The target was subunit C of the Na(+)-translocating NADH-quinone reductase from Pseudomonas, or possibly one domain of it.

Target sequence: MTDVHGLVAGSVPAEQFDLLLEGTDIRGVKVSAALKLHLVNGLTPKEACEQTGADRSQFSLRLKSIRIVNDRVARLVKFYAIA

Starting nanobody, numbered sequentially along the chain: QVQLQESGGGLVAAGGSLRLSCAASGNTSRIVLVGWYRQAPGKERELVASILRDGTPLYADSVKGRFTISRDNAKNTVYLAMASLKPEDTAVYYCAAHVRVRRGGGYGRYGSKQYWGQGTQVTVSS

Structure prediction before any mutation:
């Protein structure tokens, strides 16, 4: 399992995950479910892929896509914050 | 913490249908996924279908289009409707639930705990 800066596995609220996923081009149902299990519910990458049938290499690639979107959103926060 | 009870297995002719049930009890509010697995004699256990907490169903390629997984939240029960059964579907079918394990009060790895039922036999005759 890899912990990533800014998205701690098991600690991502489901609504946040859904919004981040919408910001990616990820469309595979199995890999999307695996990413959710990992980030929202705390399953390891191995467990999440095993329980969904998702490919481990695609999981790793798509996790990076989620992280990129999250970083972009974090940079945008100052434009929406209440002063 | 979570107990699972499968039911609905039995003997059925090829082309027939069965509906398996997996009733969950105990501390079910933290279940994040329920999966159906099967194990034929001399083979490794394999994933058949999963349903996530949000209702998303997933299927192994070998059963896609023939099996349907669903959930009744009021009864804490997950169903596997099996149609167009083949002799190759003969196996013991198990349900398993993944439950999110709460971290202690600090940083650390997150995890899940998996609970299994005792299994129900499905036999498909020619």
């Amino acid at each position: 399992m890899t912990d990533v800066h800014g998205l701690v596995a098991g600690s991502v609220p489901a609504e946040q995950f859904d919004l981040l996923l919408e910001g990616t081009d990820i469309r595979g149902v199995k890999v999307s479910a695996a990413l959710k299990l990992h980030l929202v519910n705390g399953l390891t990458p191995k467990e999440a892929c095993e329980q969904t049938g998702a490919d481990r290499s695609q999981f790793s690639l798509r996790l990076k896509s989620i992280r990129i979107v999250n970083d972009r959103v974090a940079r945008l926060v100052k434009f929406y914050a209440i002063a | 913490q979570v107990q699972l009870q499968e039911s609905g297995g039995g003997l059925v002719a090829a082309g027939g249908s069965l509906r398996l049930s997996c009733a969950a009890s105990g501390n079910t509010s933290r279940i994040v996924l329920v999966g159906w697995y099967r194990q034929a004699p001399g083979k490794e256990r394999e994933l058949v279908a999963s349903i996530l907490r949000d209702g998303t169903p997933l299927y192994a390629d070998s059963v896609k289009g023939r099996f349907t997984i669903s959930r009744d939240n009021a009864k804490n029960t997950v169903y596997l409707a099996m149609a167009s059964l083949k002799p190759e579907d003969t196996a013991v079918y198990y349900c398993a639930a993944h439950v999110r394990v709460r971290r202690g009060g600090g940083y650390g790895r997150y995890g899940s705990k998996q609970y299994w039922g005792q299994g129900t036999q499905v036999t498909v005759s020619s």

All structures and changes in binding described here came from computation, not experiment.

The first candidate changed the nanobody's aspartate 54 to tyrosine, in CDR2, and ranked lower than the starting design. An aromatic ring replaced a short acidic side chain, but neither version could be placed reliably on the target, so no contacts explained the result. The starting design remained the template for further substitutions.

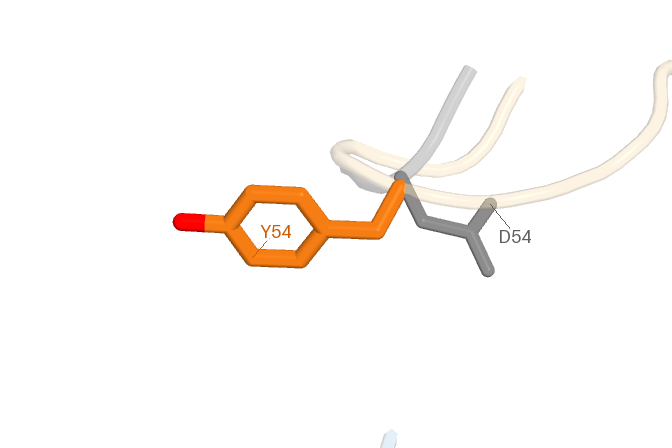
Aspartate 54 to tyrosine, with the old binder laid onto the new pose, the old side chain gray and the new one orange; target residues, blue in these close-ups, are too distant to appear here. The close-ups each come from a single predicted structure, whose polar contacts are dashed; some don't hold up in repeat predictions, and the text doesn't count them.

Leucine 52 to phenylalanine and aspartate 54 to tryptophan in CDR2, with glycine 111 to leucine in CDR3, gave a lower-ranking candidate. All three added hydrophobic bulk, which can help when there is a surface to bury it against, but the binding position remained uncertain.

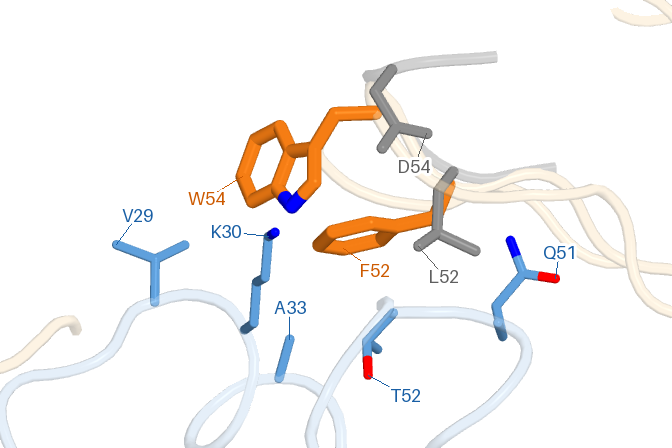
Leucine 52 to phenylalanine and aspartate 54 to tryptophan, with the old binder laid onto the new pose, beside target Lys30, Ala33 and Gln51.

The next candidate combined leucine 52 to glutamine, threonine 56 to asparagine and leucine 58 to isoleucine, and it ranked lower. These CDR2 substitutions added two amides and moved a hydrophobic branch closer to the backbone, without producing a dependable interface.

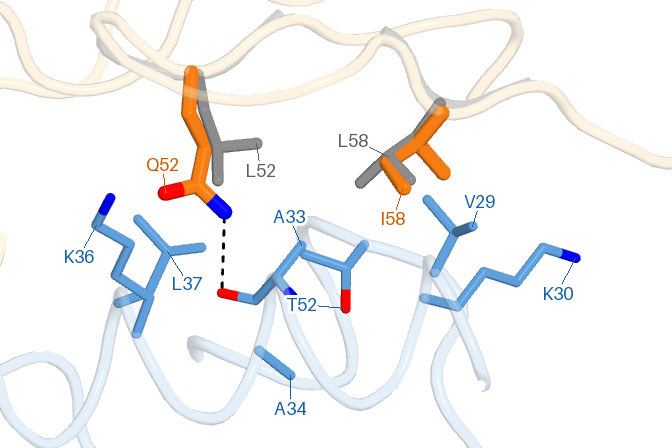
Leucine 58 to isoleucine and leucine 52 to glutamine, with target Lys30, Ala33, Leu37 and Thr52.

With tyrosine 59 to isoleucine in CDR2, plus arginine 103 to tyrosine and tyrosine 110 to lysine in CDR3, the ranking stayed about level. CDR3 had in effect relocated a positive charge and a ring. The pose was still unresolved, so the tie said little about what these positions tolerated, and the template was kept.

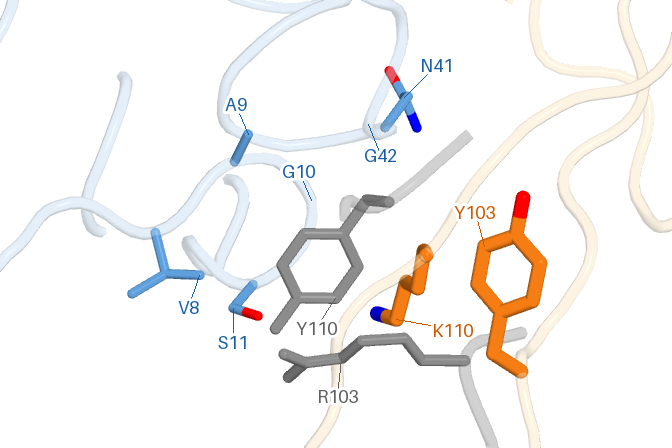
Tyrosine 110 to lysine and arginine 103 to tyrosine, with target Val8 through Ser11, Asn41 and Gly42.

Leucine 33 to glutamine in CDR1, together with arginine 109 to leucine and tyrosine 110 to phenylalanine in CDR3, lowered the ranking. CDR1 became more polar while CDR3 lost a charge and a hydroxyl. No trustworthy contacts showed which change mattered.

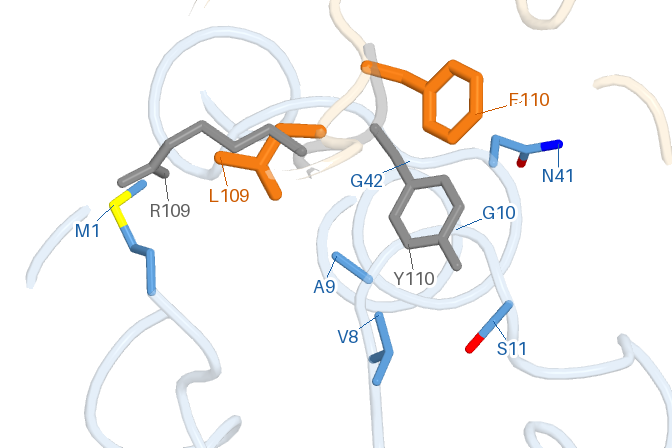
Tyrosine 110 to phenylalanine and arginine 109 to leucine, with target Val8 through Ser11 and Asn41.

A candidate carrying leucine 52 to alanine, tyrosine 110 to histidine and serine 112 to proline ranked below the template. Two side chains shrank, and proline restricted the CDR3 backbone and removed an amide hydrogen. The nanobody still had no well-defined position on the target.

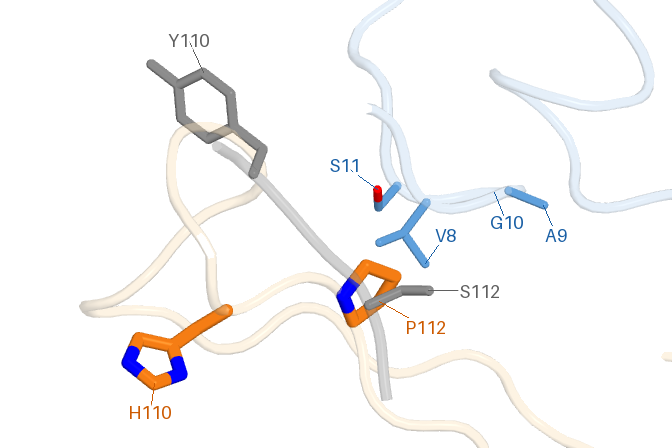
Serine 112 to proline and tyrosine 110 to histidine, with the old binder laid onto the new pose, beside target Val8 through Ser11.

Serine 50 to lysine in CDR2 was combined with tyrosine 110 to phenylalanine and serine 112 to aspartate, and the result ranked lower. Both serines became charged residues, which are costly to bury without partners, though the model was too uncertain to show whether that happened.

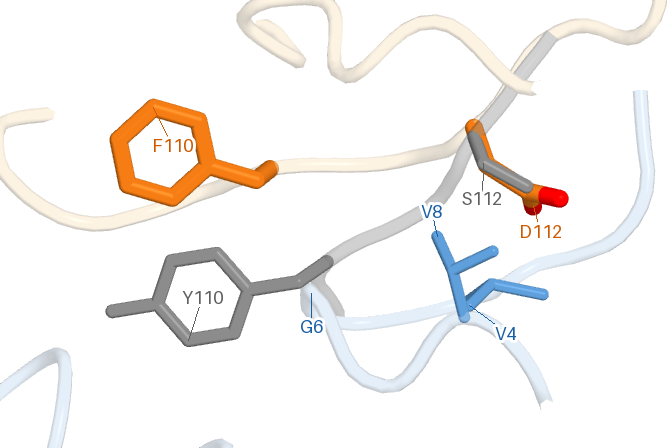
Tyrosine 110 to phenylalanine and serine 112 to aspartate, with the old binder laid onto the new pose, beside target Val4, Gly6 and Val8.

Substituting leucine 33 to serine, aspartate 54 to serine and arginine 100 to tyrosine, one in each CDR, also brought a lower rank. The set removed a hydrophobic side chain and two opposite charges while adding a ring. Its effects could not be traced to contacts.

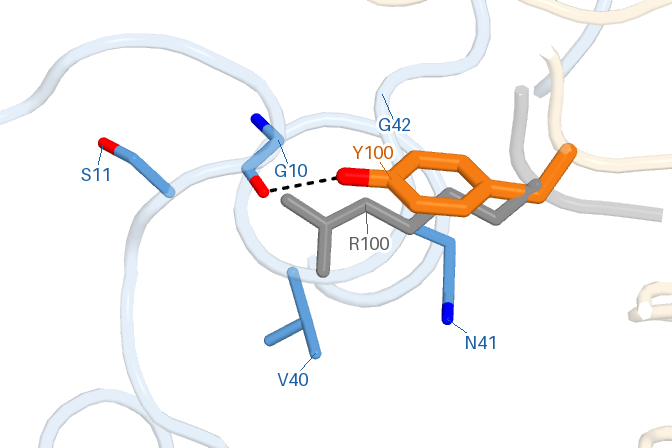
Arginine 100 to tyrosine, with target Gly10, Ser11, Val40, Asn41 and Gly42.

Serine 50 to leucine, made alone, ranked lower. This time the drop belonged to one position. Losing the hydroxyl or adding bulk might have been responsible, but there was no credible pose to distinguish the two.

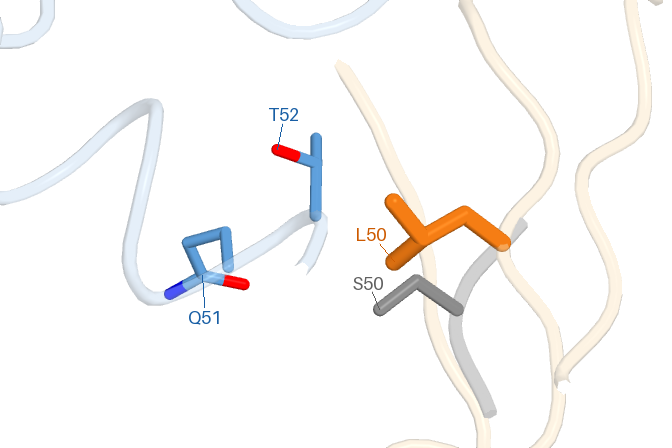
Serine 50 to leucine, with target Gln51 and Thr52.

Leucine 52 to tyrosine, arginine 100 to methionine and tyrosine 110 to alanine together put the candidate below the template. CDR2 gained a ring, while CDR3 gave up both a ring and a strong hydrogen-bond donor. The interface remained undefined.

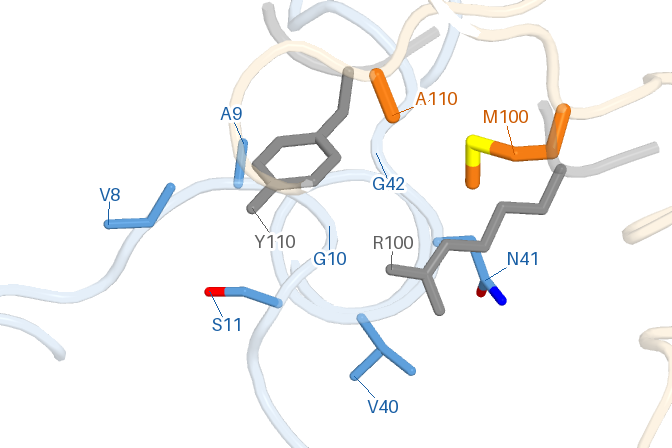
Tyrosine 110 to alanine and arginine 100 to methionine, with target Val8 through Ser11, Val40 and Asn41.

Another candidate carried leucine 52 to isoleucine, threonine 56 to lysine and serine 112 to isoleucine, and ranked lower. It added a positive charge to CDR2 and a branched hydrophobic group to CDR3, neither with an identifiable partner on the target.

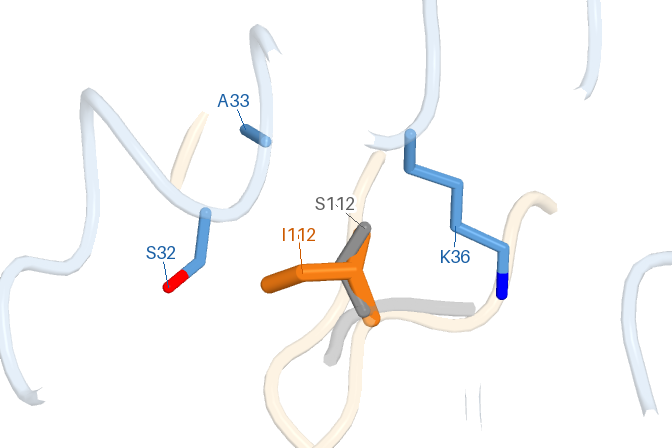
Serine 112 to isoleucine, with the old binder laid onto the new pose, beside target Ser32, Ala33 and Lys36.

The combination of leucine 33 to phenylalanine, leucine 52 to glutamine and leucine 58 to phenylalanine ranked lower as well. Exchanging three leucines for two flat rings and an amide reshaped CDR1 and CDR2, yet left the docking ambiguous.

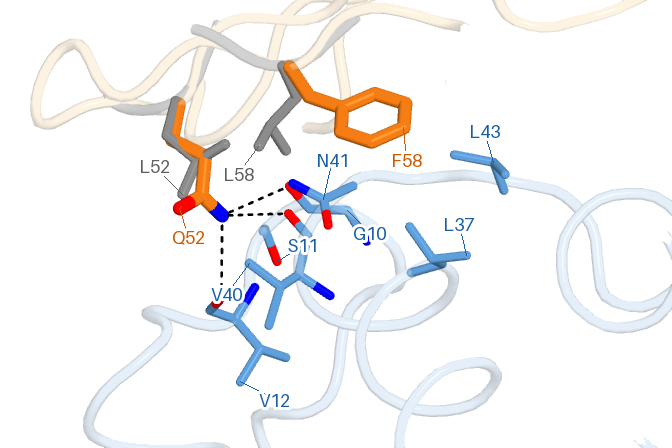
Leucine 58 to phenylalanine and leucine 52 to glutamine, with the old binder laid onto the new pose, beside target Ser11, Leu37, Val40 and Asn41.

Glycine 111 to tryptophan, on its own, lowered the rank. The largest side chain may have been hard to accommodate at this point in CDR3, although no reliable structure supported that inference.

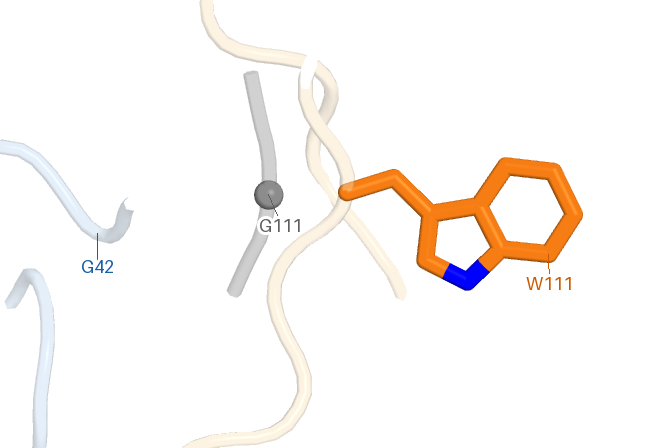
Glycine 111 to tryptophan, with target Gly42.

Leucine 58 to asparagine in CDR2, with histidine 98 to tyrosine and glycine 111 to isoleucine in CDR3, ranked far higher and became the new template. Where the old template had offered no dependable contacts, the model now showed a defined interface. The binder's Asn58 formed a hydrogen bond to the backbone of target Gln51 and rested against target Thr52. A leucine side chain cannot make that bond, and neither can the isoleucine or phenylalanine tried there earlier.

The binder's Tyr98 lay against target Leu43, Glu47 and Gln51. Its ring is larger than histidine's and plausibly suited a patch made of a leucine and the carbon stems of two polar side chains. Ile111 only grazed target Asn41 and Gly42. The contacts pointed toward Asn58 and Tyr98, but none of the three substitutions was tested alone, and Ile111 could have acted by shaping the loop.

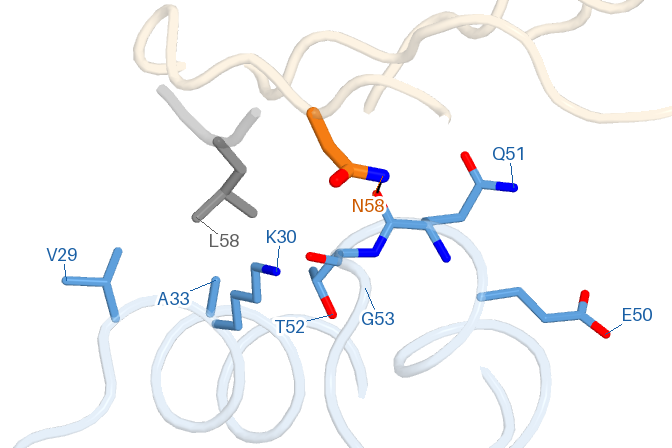
Leucine 58 to asparagine, with target Lys30, Ala33 and Glu50 through Gly53.

Leucine 33 to valine, a single substitution in CDR1, ranked higher and was carried into the template. Leu33 had touched target Leu37 and Gln51, whereas the shorter valine reached only Gln51. Elsewhere, the binder's Arg100 gained a hydrogen bond to target Asn41, and its framework Leu47 lost contact with target Gln51. One reading was that a compact hydrophobic residue let the surfaces settle differently, trading some packing for a polar bond. Small size alone was not shown to suffice, since serine here had belonged to a lower-ranking combination on the original template.

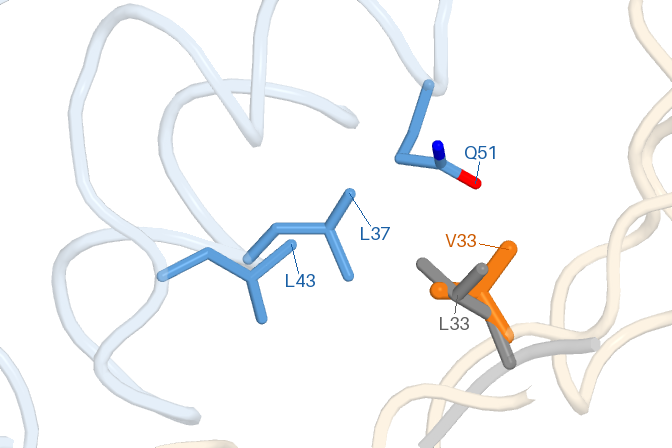
Leucine 33 to valine, with target Leu37, Leu43 and Gln51.

Three CDR3 substitutions, arginine 103 to valine, glycine 108 to proline and serine 112 to alanine, raised the ranking and were all adopted into the template. Position 103 had no persistent contact with the target before or after. Pro108, like the glycine it replaced, merely brushed target Gly10 and Ser11. Ser112 had donated a hydrogen bond to the backbone of target Asn41 and leaned on target Leu43, while Ala112 kept only the Leu43 contact, a natural pairing for a methyl group.

The binder's Arg109 also came to rest against target Ser11, and its Arg100 lost packing against target Asn41 while keeping the hydrogen bond. These exchanges did not clearly explain the gain. Proline may have steadied the loop in a useful shape, but the three effects could not be separated.

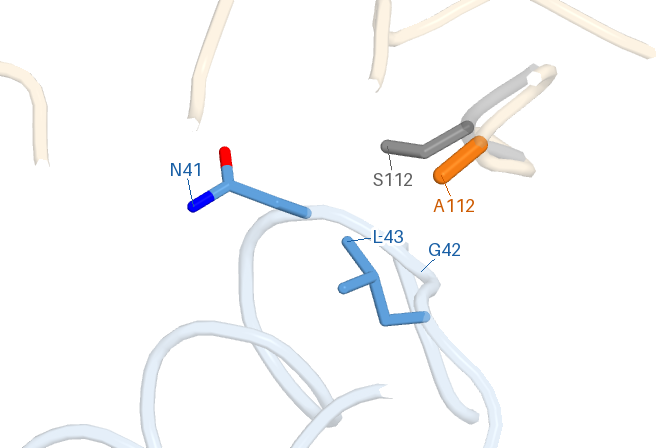
Serine 112 to alanine, with target Asn41, Gly42 and Leu43.

Valine 33 to leucine, serine 50 to aspartate and tyrosine 110 to phenylalanine together ranked far lower, and the template was retained. The defined pose disappeared. In the template, Val33 had touched target Gln51, and Ser50 had hydrogen-bonded to that residue's backbone. Tyr110 had lain against target Gly10, with a hydrogen bond joining their backbones.

Phenylalanine could in principle have kept that backbone bond, and Leu33 had been compatible with a defined pose before, although it ranked below valine. Aspartate was therefore a plausible suspect, since it put a negative charge in place of a small hydroxyl close to the target backbone. That fitted the lower ranks seen with leucine and lysine at position 50, but it remained an inference.

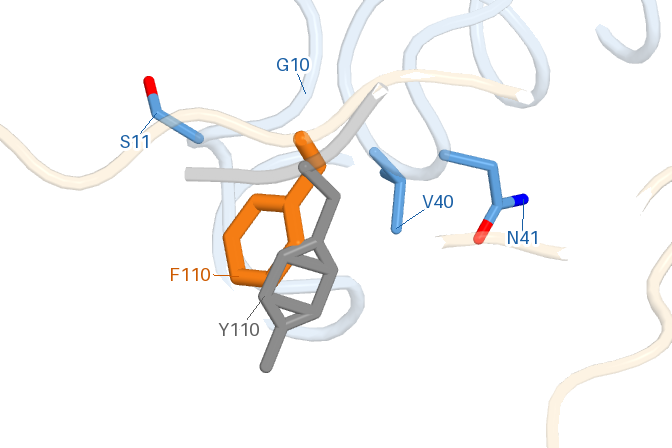
Tyrosine 110 to phenylalanine, with the variant laid onto the earlier design's pose, beside target Gly10, Ser11, Val40 and Asn41.

The best design overall was the retained template, carrying Val33, Asn58, Tyr98, Val103, Pro108, Ile111 and Ala112. It ranked far above the starting nanobody and had a confidently predicted interface.

Its sequence: QVQLQESGGGLVAAGGSLRLSCAASGNTSRIVVVGWYRQAPGKERELVASILRDGTPNYADSVKGRFTISRDNAKNTVYLAMASLKPEDTAVYYCAAYVRVRVGGGYPRYIAKQYWGQGTQVTVSS

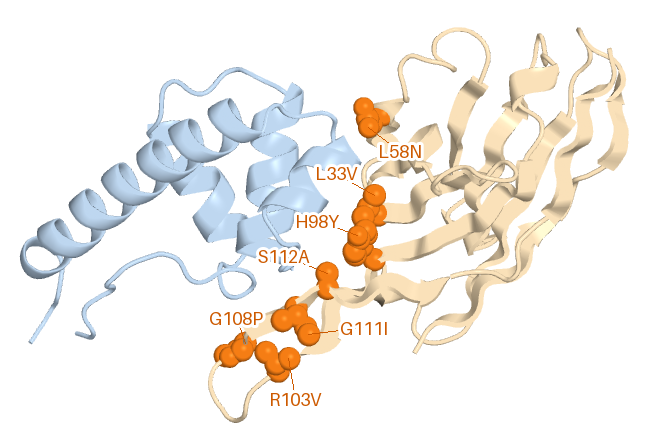
The whole final complex, with the target pale blue, the binder pale orange and side chains that differ from the start as orange spheres.

The predictions favored a binder that surrounded target Gln51 with modest polar groups and close packing. The binder's Ser50 and Asn58 hydrogen-bonded to its backbone, framework Tyr37 supplied another hydrogen bond, and Val33 and Tyr98 lay against it. Positions 50 and 58 thus appeared to want small, neutral hydrogen-bonding side chains, position 33 a compact hydrophobic one, and position 98 an aromatic ring that also reached target Leu43 and Glu47.

Around that center, the models favored hydrophobic cover, with the binder's Leu52 on target Leu37, Ala112 on target Leu43 and Val32 on target Asn41. Binder Arg100 gave Asn41 a hydrogen-bond partner. CDR3 also held the target loop from Val8 to Ser11, through Arg109 packing and the Tyr110 backbone bond to Gly10. Framework Lys64 sat near target Lys30, a possible repulsion that went untested.

The clearest choices to avoid were those that ranked lower as single substitutions: leucine in place of Val33 and, on the original template, leucine at 50, tyrosine at 54 and tryptophan at 111. Charge at 50 and replacements for Leu52 also fared poorly, though only in combinations, so the predictions argued less firmly against them.